Mutating a minibinder against an Erwinia fimbrial chaperone

Target, a fimbrial chaperone protein from Erwinia: MYFISMRNIFCWGITFFVLFMSHSSLAGGITLAGTRVIYPEQSKQVTLSLRNTSDKSSFLVQSWVENANGEKNHDFVVAPPLYVSGPNNENTLRLIYNGAARNKEQETLYYFNVKSIPSVDKSKISGQNVLMLAAITRVKLFYRPSGLAFLPAQAPEKMRFQRTGSGITIENPTPYYLTLAQITVGGQKLDDRMIAPYASENIALKKLSNNEVKFRTINDFGAVTPEMKAQLR

Starting binder, 72 residues: QNPDVPPQTIIFYIVKPGKNIDVDVEIEEDEDEDGNPIKVVTIKFTDKDSGKVETVKLTFPASTKITVIRLN

Backbone model:
């Protein structure tokens, strides 16, 4: 929207609204297709697409993998780990697992990170040669063994919810990480959470008005699944 | 915030190529027009020779992690 760059005469009322709307808007940046990455154990590599949504700006793009605890991971290779993305460019990254054998009974969580830094030549843009803005986007990366007993799509229905003296226990008896969203328990809303394979989380709750649990999950494609109902046991 | 995606990190690097411009960054919590929580970043540029000031405001989702780093 160009209208805020003009210094000329304003039509009162309507023109003023247009002038103020576009000043704070910045064109795009580096966008990863999807909100998670699945790496099947048998795969030689996984490809990822990164797109520069800016019409005018180039970005230096740095990508890496971290362990679940946030420490830098050395088992994955990202190729290329560093590149320049021009305006509107789309680039393919390759993610290659070169580590030791992993637990065959469950998924392992990592994080894939993308840092974008404006690729500033020496010319000024709006007098900002003294300021640079960088962004880091982080997504879940699941290393998935072959031969698990059931498909990932079957995992949400296996979740268990148990009443305790001071609240509930949410149990994930599956080999998959499960991200729960839009959770209500006995009418009380819970924050979104991810439950690790074969793990449980205890949650303190006020007195429950009923035993009904409602929730959704996030699937392999990053989509929110239809609402599911369960009962406290 | 997307429940599948951890919060984004934004880093403001203040670069000092010379002595002539002071940069101040202030982060405030606020709400957008729909009442959703946001962070508002106000960036103030002061030209030390002329004393002129320019201000830029940026907005981010409230969950955004914001770091300011001054480079020598």
């Amino acid at each position: 929207m160009y209208f805020i760059s003009m210094r000329n005469i304003f039509c009162w009322g309507i023109t003023f609204f247009v002038l103020f709307m576009s000043h704070s808007s910045l064109a795009g940046g580096i966008t990863l297709a999807g909100t998670r990455v699945i790496y099947p154990e048998q795969s030689k590599q996984v490809t990822l697409s990164l797109r520069n949504t800016s019409d005018k700006s180039s970005f230096l793009v740095q990508s890496w993998v971290e362990n679940a605890n946030g420490e830098k991971n050395h088992d994955f290779v990202v190729a290329p780990p560093l590149y320049v993305s021009g305006p509107n460019n789309e680039n393919t990254l390759r993610l290659i697992y070169n580590g030791a054998a992993r637990n065959k009974e469950q998924e392992t969580l990592y994080y894939f990170n993308v840092k974008s830094i404006p690729s500033v030549d020496k010319s000024k843009i709006s007098g900002q040669n003294v300021l640079m803005l960088a962004a880091i986007t982080r997504v879940k990366l699941f290393y998935r063994p072959s031969g698990l007993a059931f498909l990932p799509a079957q995992a949400p229905e296996k979740m268990r919810f148990q009443r305790t003296g001071s609240g509930i226990t949410i149990e994930n008896p599956t080999p998959y990480y499960l991200t729960l969203a839009q959770i209500t328990v006995g009418g009380q809303k819970l924050d979104d959470r991810m439950i690790a394979p074969y793990a449980s989380e205890n949650i303190a709750l006020k007195k429950l008005s009923n035993n009904e649990v409602k929730f959704r999950t996030i699937n392999d494609f990053g989509a929110v699944t239809p609402e599911m109902k369960a009962q406290l046991r | 915030q997307n429940p599948d995606v951890p919060p984004q990190t934004i880093i403001f690097y203040i670069v000092k190529p010379g002595k002539n411009i002071d940069v101040d960054v202030e982060i405030e919590e606020d709400e957008d027009e729909d009442g959703n929580p946001i962070k508002v970043v106000t960036i103030k540029f002061t030209d030390k020779d002329s004393g002129k000031v320019e201000t830029v405001k940026l907005t981010f989702p409230a969950s955004t992690k914001i770091t300011v780093i001054r480079l020598n």

The site centres on a target strand running from Val130 to Lys140. The binder's first strand pairs with it through backbone hydrogen bonds from Thr9, Ile11, Tyr13 and Val15, while the binder's N-terminal loop lies near target Arg36, Lys140 and Ile218. Every structure and binding effect described here is calculated, and none has been measured. Each variant is built from and compared with the incumbent, the best design so far.

Phenylalanine 12 to tyrosine, with phenylalanine 45 to arginine, is predicted to diminish binding sharply. Both original rings touch target Leu131, with Phe12 also reaching Leu133 and Phe45 reaching Val130. The variant cannot be placed reliably. A hydroxyl and a charge probably suit this greasy patch poorly, though either could be responsible.

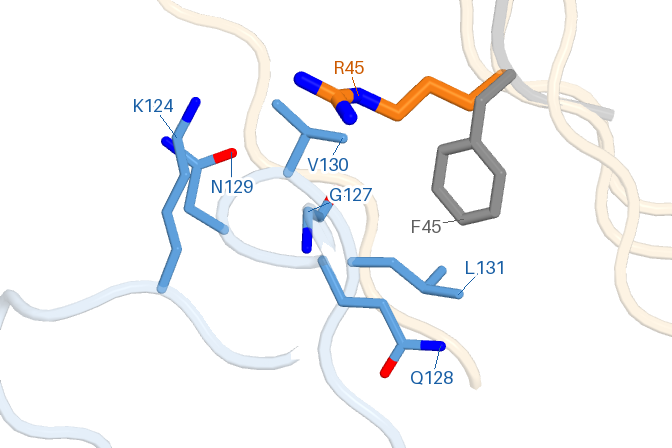
Phenylalanine 45 to arginine, overlaid on the earlier pose near target Val130 and Leu131, with the old side chain gray, the new one orange and target residues blue. Each close-up shows one of several predicted models, with close polar atoms joined by dashes; the text follows the consensus of the predictions, so the two can differ.

Proline 3 to tyrosine, with phenylalanine 60 to leucine, is expected to give a much weaker binder. Binder Pro3 nestles against target Ala181, Asp192 and Ile218, whereas Phe60 only grazes Leu133. No dependable pose emerges. Tyrosine may be too bulky for the proline's niche, but shrinking Phe60 could also disturb the binder's fold.

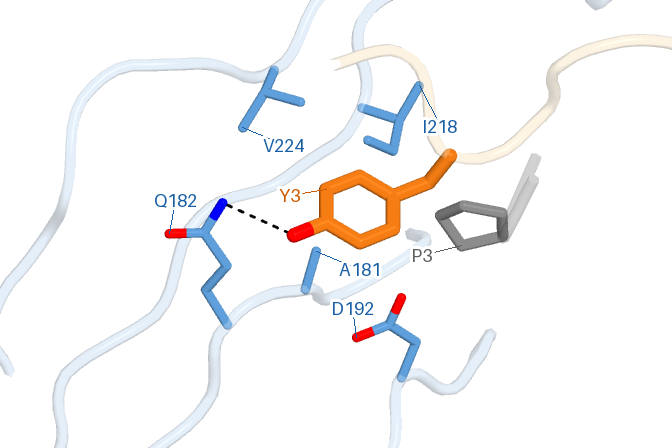
Proline 3 to tyrosine beside target Ala181, Asp192 and Ile218.

With aspartate 4 to glutamine and glutamine 8 to glycine, the modelled interface deteriorates severely. Binder Asp4 forms salt bridges with target Arg36 and Lys140 and a hydrogen bond to Thr35, while Gln8 hydrogen-bonds to Thr137. The variant's placement is uncertain, plausibly because it gives up both a charge and a polar strand side chain.

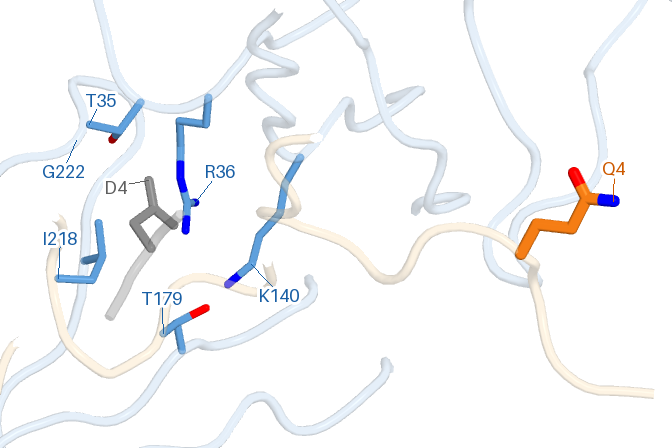
Aspartate 4 to glutamine, overlaid on the earlier pose near target Thr35, Arg36 and Lys140.

Valine 15 to arginine leaves predicted affinity about unchanged. The binder keeps its backbone bond to target Val130, exchanging valine's packing there for a hydrogen bond to the Asn129 backbone. The pose shifts and some contacts disappear, including binder Asp4's bond to Thr35. Gains and losses appear to cancel, and the incumbent stays.

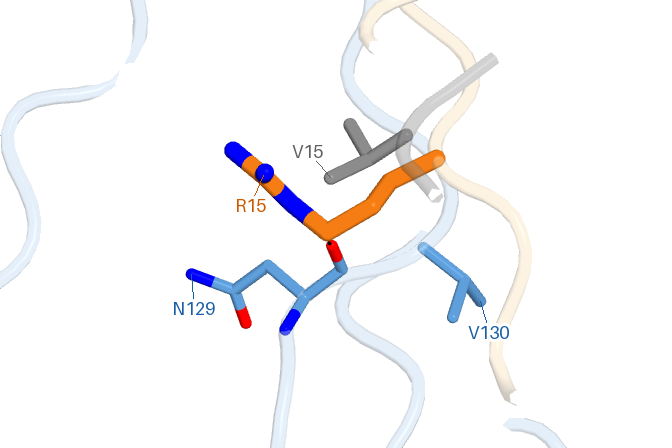
Valine 15 to arginine near target Asn129 and Val130, with the old binder overlaid on the new pose.

Aspartate 4 to valine, alone, is expected to reduce affinity greatly. The binder no longer settles into a trustworthy pose. Valine might still lie against target Ile218, but it cannot pair with Arg36 or Lys140, which suggests that the carboxylate anchors this loop.

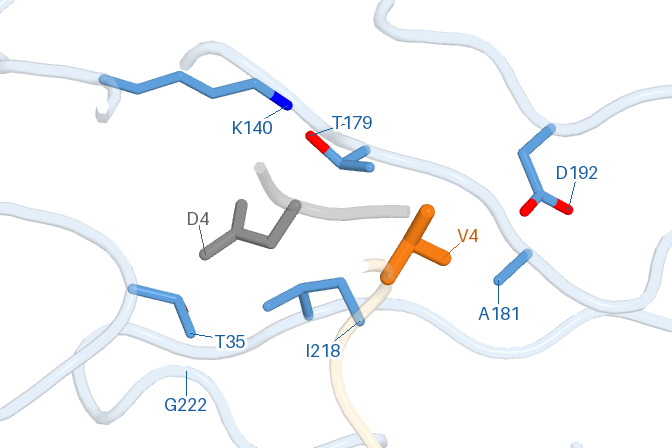
Aspartate 4 to valine, overlaid on the earlier pose near target Thr35, Lys140 and Ile218.

Proline 3 to lysine, with isoleucine 11 to methionine, is predicted to diminish binding heavily. Binder Ile11 bonds through its backbone to target Ala134 and leans on Ile136, and Pro3 occupies its niche by Ile218. The variant has no convincing pose. Both mutations replace a constrained side chain with a flexible one, and their effects cannot be separated.

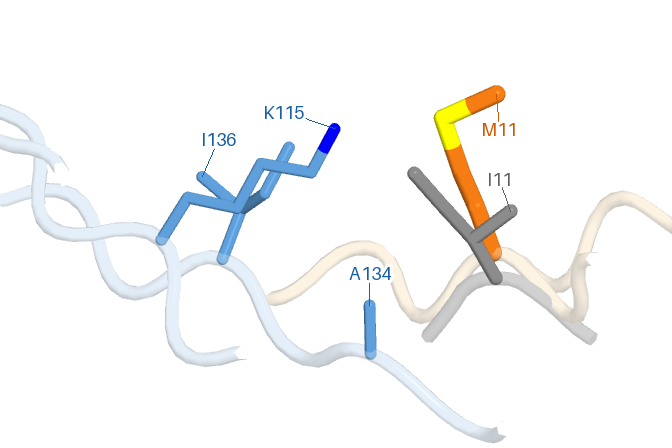
Isoleucine 11 to methionine, overlaid on the earlier pose near target Ala134 and Ile136.

Threonine 9 to asparagine is expected to make a weaker binder. The new residue keeps both the backbone bond and the packing with target Ile136, so local contacts do not explain the loss. The pose shifts, with binder Asn2 gaining target Val224 while Val5 and Pro6 lose Thr35 and Tyr111. Asparagine's lower preference for strands may contribute.

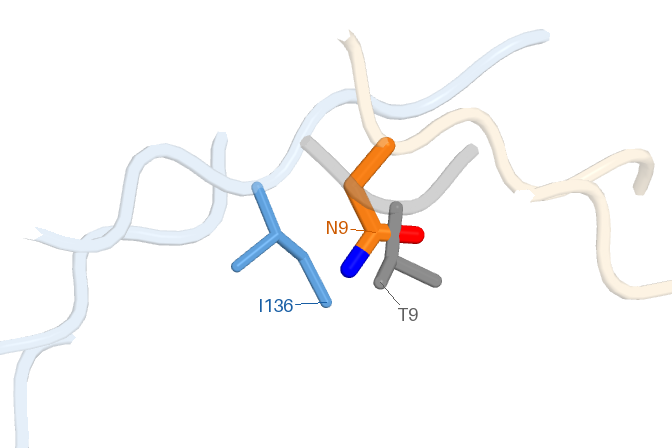
Threonine 9 to asparagine beside target Ile136.

After aspartate 4 to arginine and proline 17 to threonine, the modelled interface deteriorates markedly. In a shifted pose, binder Arg4 retains only the contact with target Ile218, losing the salt bridges and facing like charges. Thr17 leaves target Val130 and gains hydrogen bonds to the Ile125 and Gln128 backbones. Given the valine result at position 4, the lost aspartate is the likelier cause.

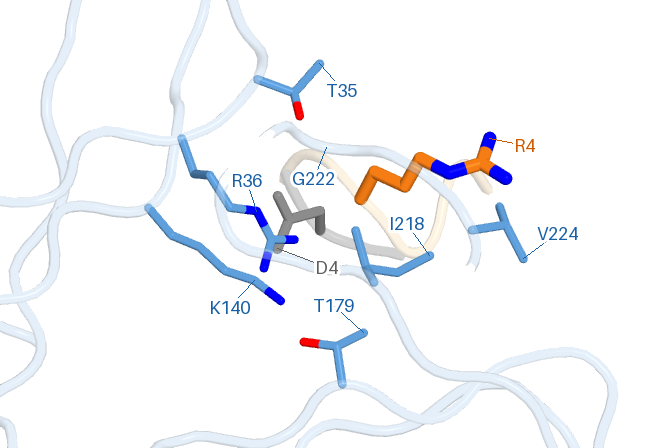
Aspartate 4 to arginine near target Arg36, Lys140 and Ile218.

Proline 7 to glutamate, with valine 15 to arginine, is expected to enhance affinity. Binder Pro7 has no steady target contact, but Glu7 lies along target Arg138, making a salt bridge and a backbone hydrogen bond that extends the strand pairing. Arg15 keeps its backbone bond to Val130. As the pose shifts, binder Pro6 gains Thr35 and Thr137, and Asp4 loses its bond to Thr35. Since Arg15 alone changes little, the glutamate probably drives the gain. Both mutations enter the new incumbent.

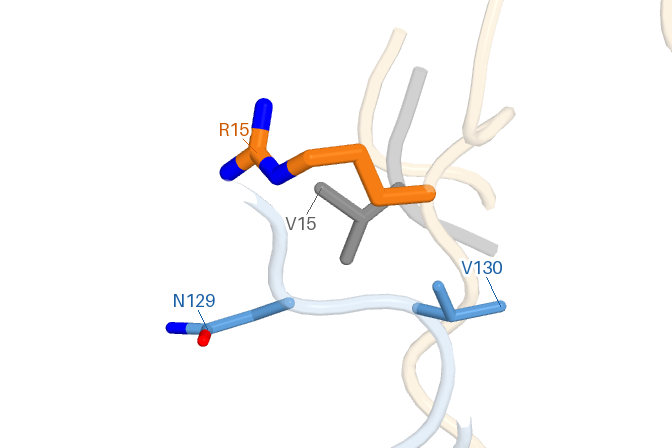
Valine 15 to arginine near target Asn129 and Val130, with the old binder overlaid on the new pose.

Glutamine 8 to histidine, with isoleucine 14 to glutamate, is expected to yield a far weaker binder. In the incumbent, Gln8 touches and hydrogen-bonds to target Thr137, and Ile14 contacts Leu131. The variant finds no reliable placement. Histidine may miss the bond, or glutamate may be unwelcome beside leucine.

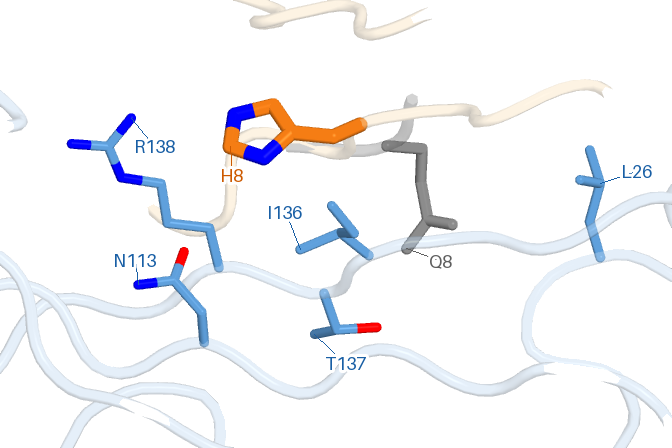
Glutamine 8 to histidine near target Ile136, Thr137 and Arg138.

Proline 3 to methionine, with threonine 9 to valine, is predicted to diminish binding steeply. Binder Pro3 now touches target Thr179 as well as its earlier partners, and Thr9 supplies a backbone bond to Ile136. The pose becomes indeterminate. Valine could in principle keep that bond, so suspicion falls on losing the proline, although neither mutation is isolated.

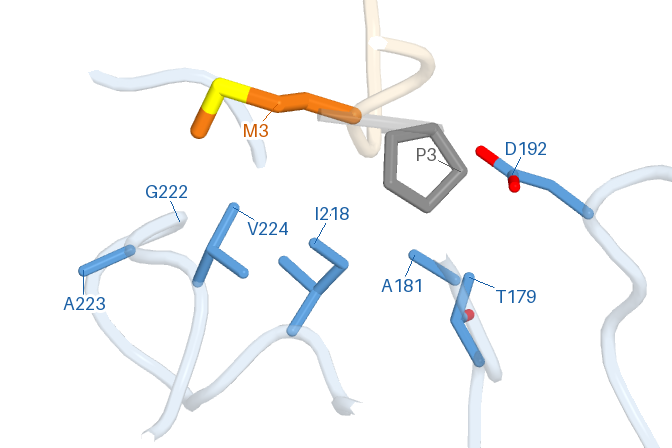
Proline 3 to methionine near target Thr179, Ala181, Asp192 and Ile218.

Glutamine 8 to leucine is expected to reduce affinity. Leucine cannot make the side-chain hydrogen bond to target Thr137 and only brushes Ala135, Ile136 and Thr137. The pose moves, bringing binder Phe45 onto Leu131 but taking Ile11 off Ile136. This position seems to need glutamine's polar reach.

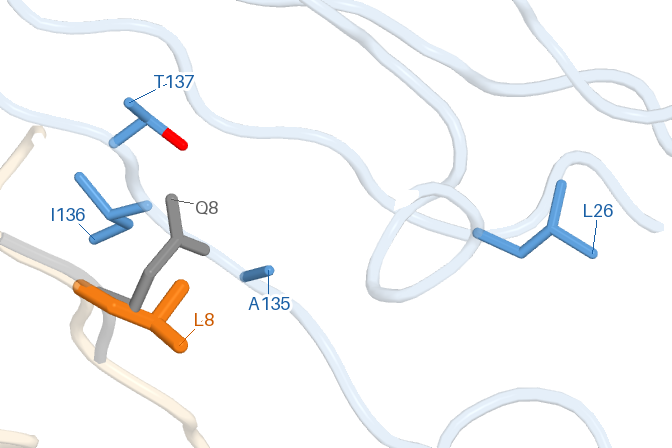
Glutamine 8 to leucine beside target Ala135, Ile136 and Thr137.

Threonine 64 to valine has essentially no effect on predicted binding. Neither side chain in this binder loop makes steady contact with the target. Binder Gln8 loses its packing against target Thr137 at no evident cost, and the incumbent is retained.

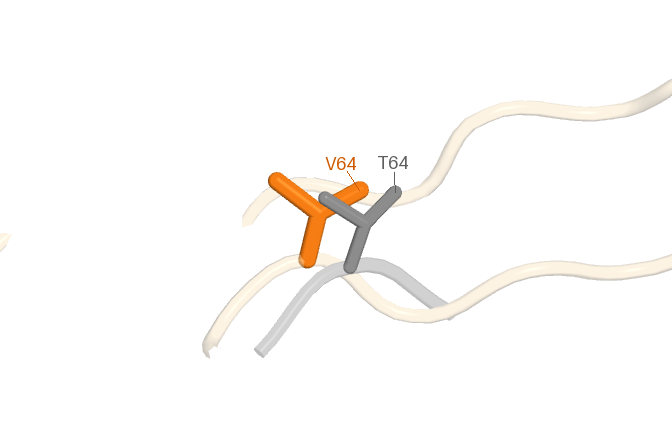
Threonine 64 to valine, with no target residue close enough to draw.

With glutamate 7 to lysine, the modelled interface deteriorates. The salt bridge and backbone bond to target Arg138 both vanish, leaving glancing contacts with Ile136 and Arg138 in a shifted pose. Lysine could make the backbone bond as readily as glutamate, so the result suggests that negative charge helps hold this end of the strand in place.

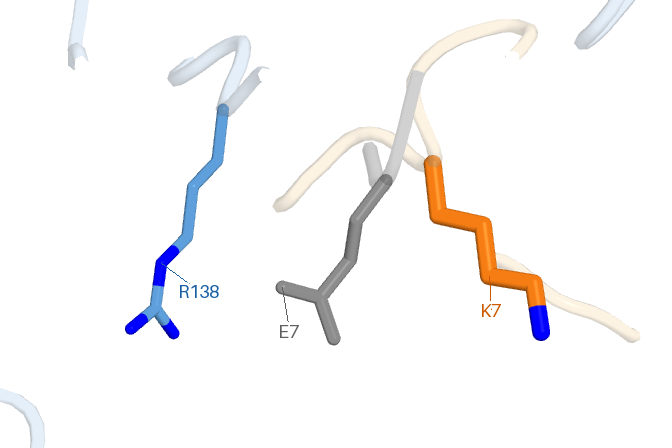
Glutamate 7 to lysine beside target Arg138.

Proline 17 to alanine is predicted to boost binding. Binder Pro17 rests against target Met6 and Val130, whereas Ala17 contacts Gln128 and Asn129 and hydrogen-bonds to Asn129 through its backbone. Binder Arg15 gains a bond to the Ile125 backbone and Tyr13 gains Ala134, though Ile14 loses Leu131. Removing the ring frees a backbone NH and probably lets the loop fit the target more closely. This variant becomes the incumbent.

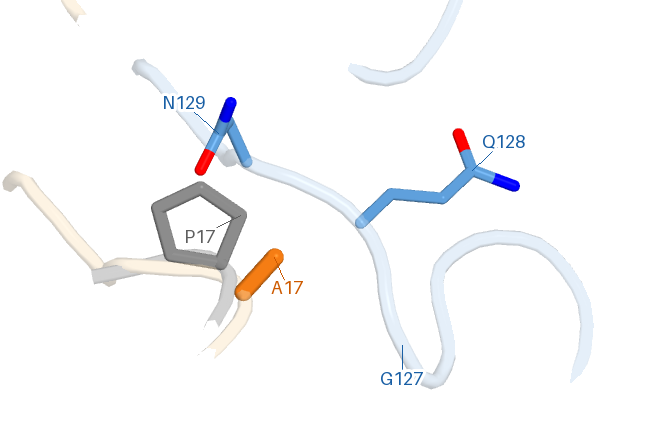
Proline 17 to alanine near target Gly127, Gln128 and Asn129, with the old binder overlaid on the new pose.

Lysine 57 to isoleucine, with leucine 58 to phenylalanine, is expected to leave affinity much the same. Binder Ile57 skims target Ser5, where lysine has no steady contact. Phe58 keeps target Leu133 and adds Leu131, which binder Ile14 also regains. The extra hydrophobic contact brings no clear benefit, and neither mutation is kept.

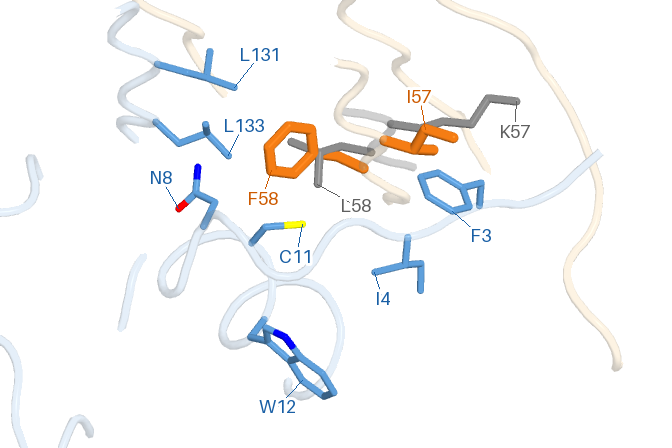
Leucine 58 to phenylalanine and lysine 57 to isoleucine, near target Leu131 and Leu133.

The best design overall carries proline 7 to glutamate, valine 15 to arginine and proline 17 to alanine. It is expected to be a much stronger binder than the starting design, and its interface is modelled with confidence.

Final binder: QNPDVPEQTIIFYIRKAGKNIDVDVEIEEDEDEDGNPIKVVTIKFTDKDSGKVETVKLTFPASTKITVIRLN

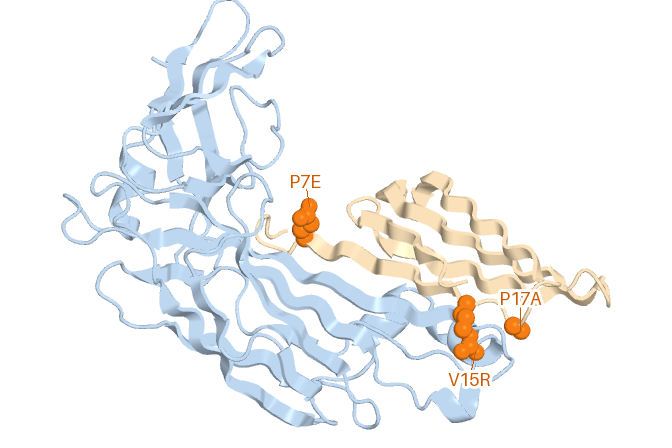
The final complex, with the target pale blue, the binder pale orange and side chains that differ from the start as orange spheres.

For this target, the predictions favor a continuous binder strand, paired through positions 7, 9, 11, 13 and 15 with target Arg138, Ile136, Ala134, Met132 and Val130. At one end they favor acids: Asp4 for target Arg36 and Lys140, and Glu7 for Arg138. Glutamine at 8 serves target Thr137, and threonine outperforms asparagine at 9. Proline at 3 appears worth keeping, though it is only ever replaced alongside another mutation.

In the middle, hydrophobic binder residues Ile10, Phe12, Ile43, Val56 and Leu58 cover target Leu131 and Leu133, and Tyr13 hydrogen-bonds to Lys115. At the far end, alanine at 17 suits the target loop around Asn129, and arginine at 15 is tolerated and reaches the backbone nearby. The predictions argue against removing or reversing the acidic charges, against prolines at 7 and 17, where backbone bonds are available, and, more tentatively, against polar groups facing the target leucines.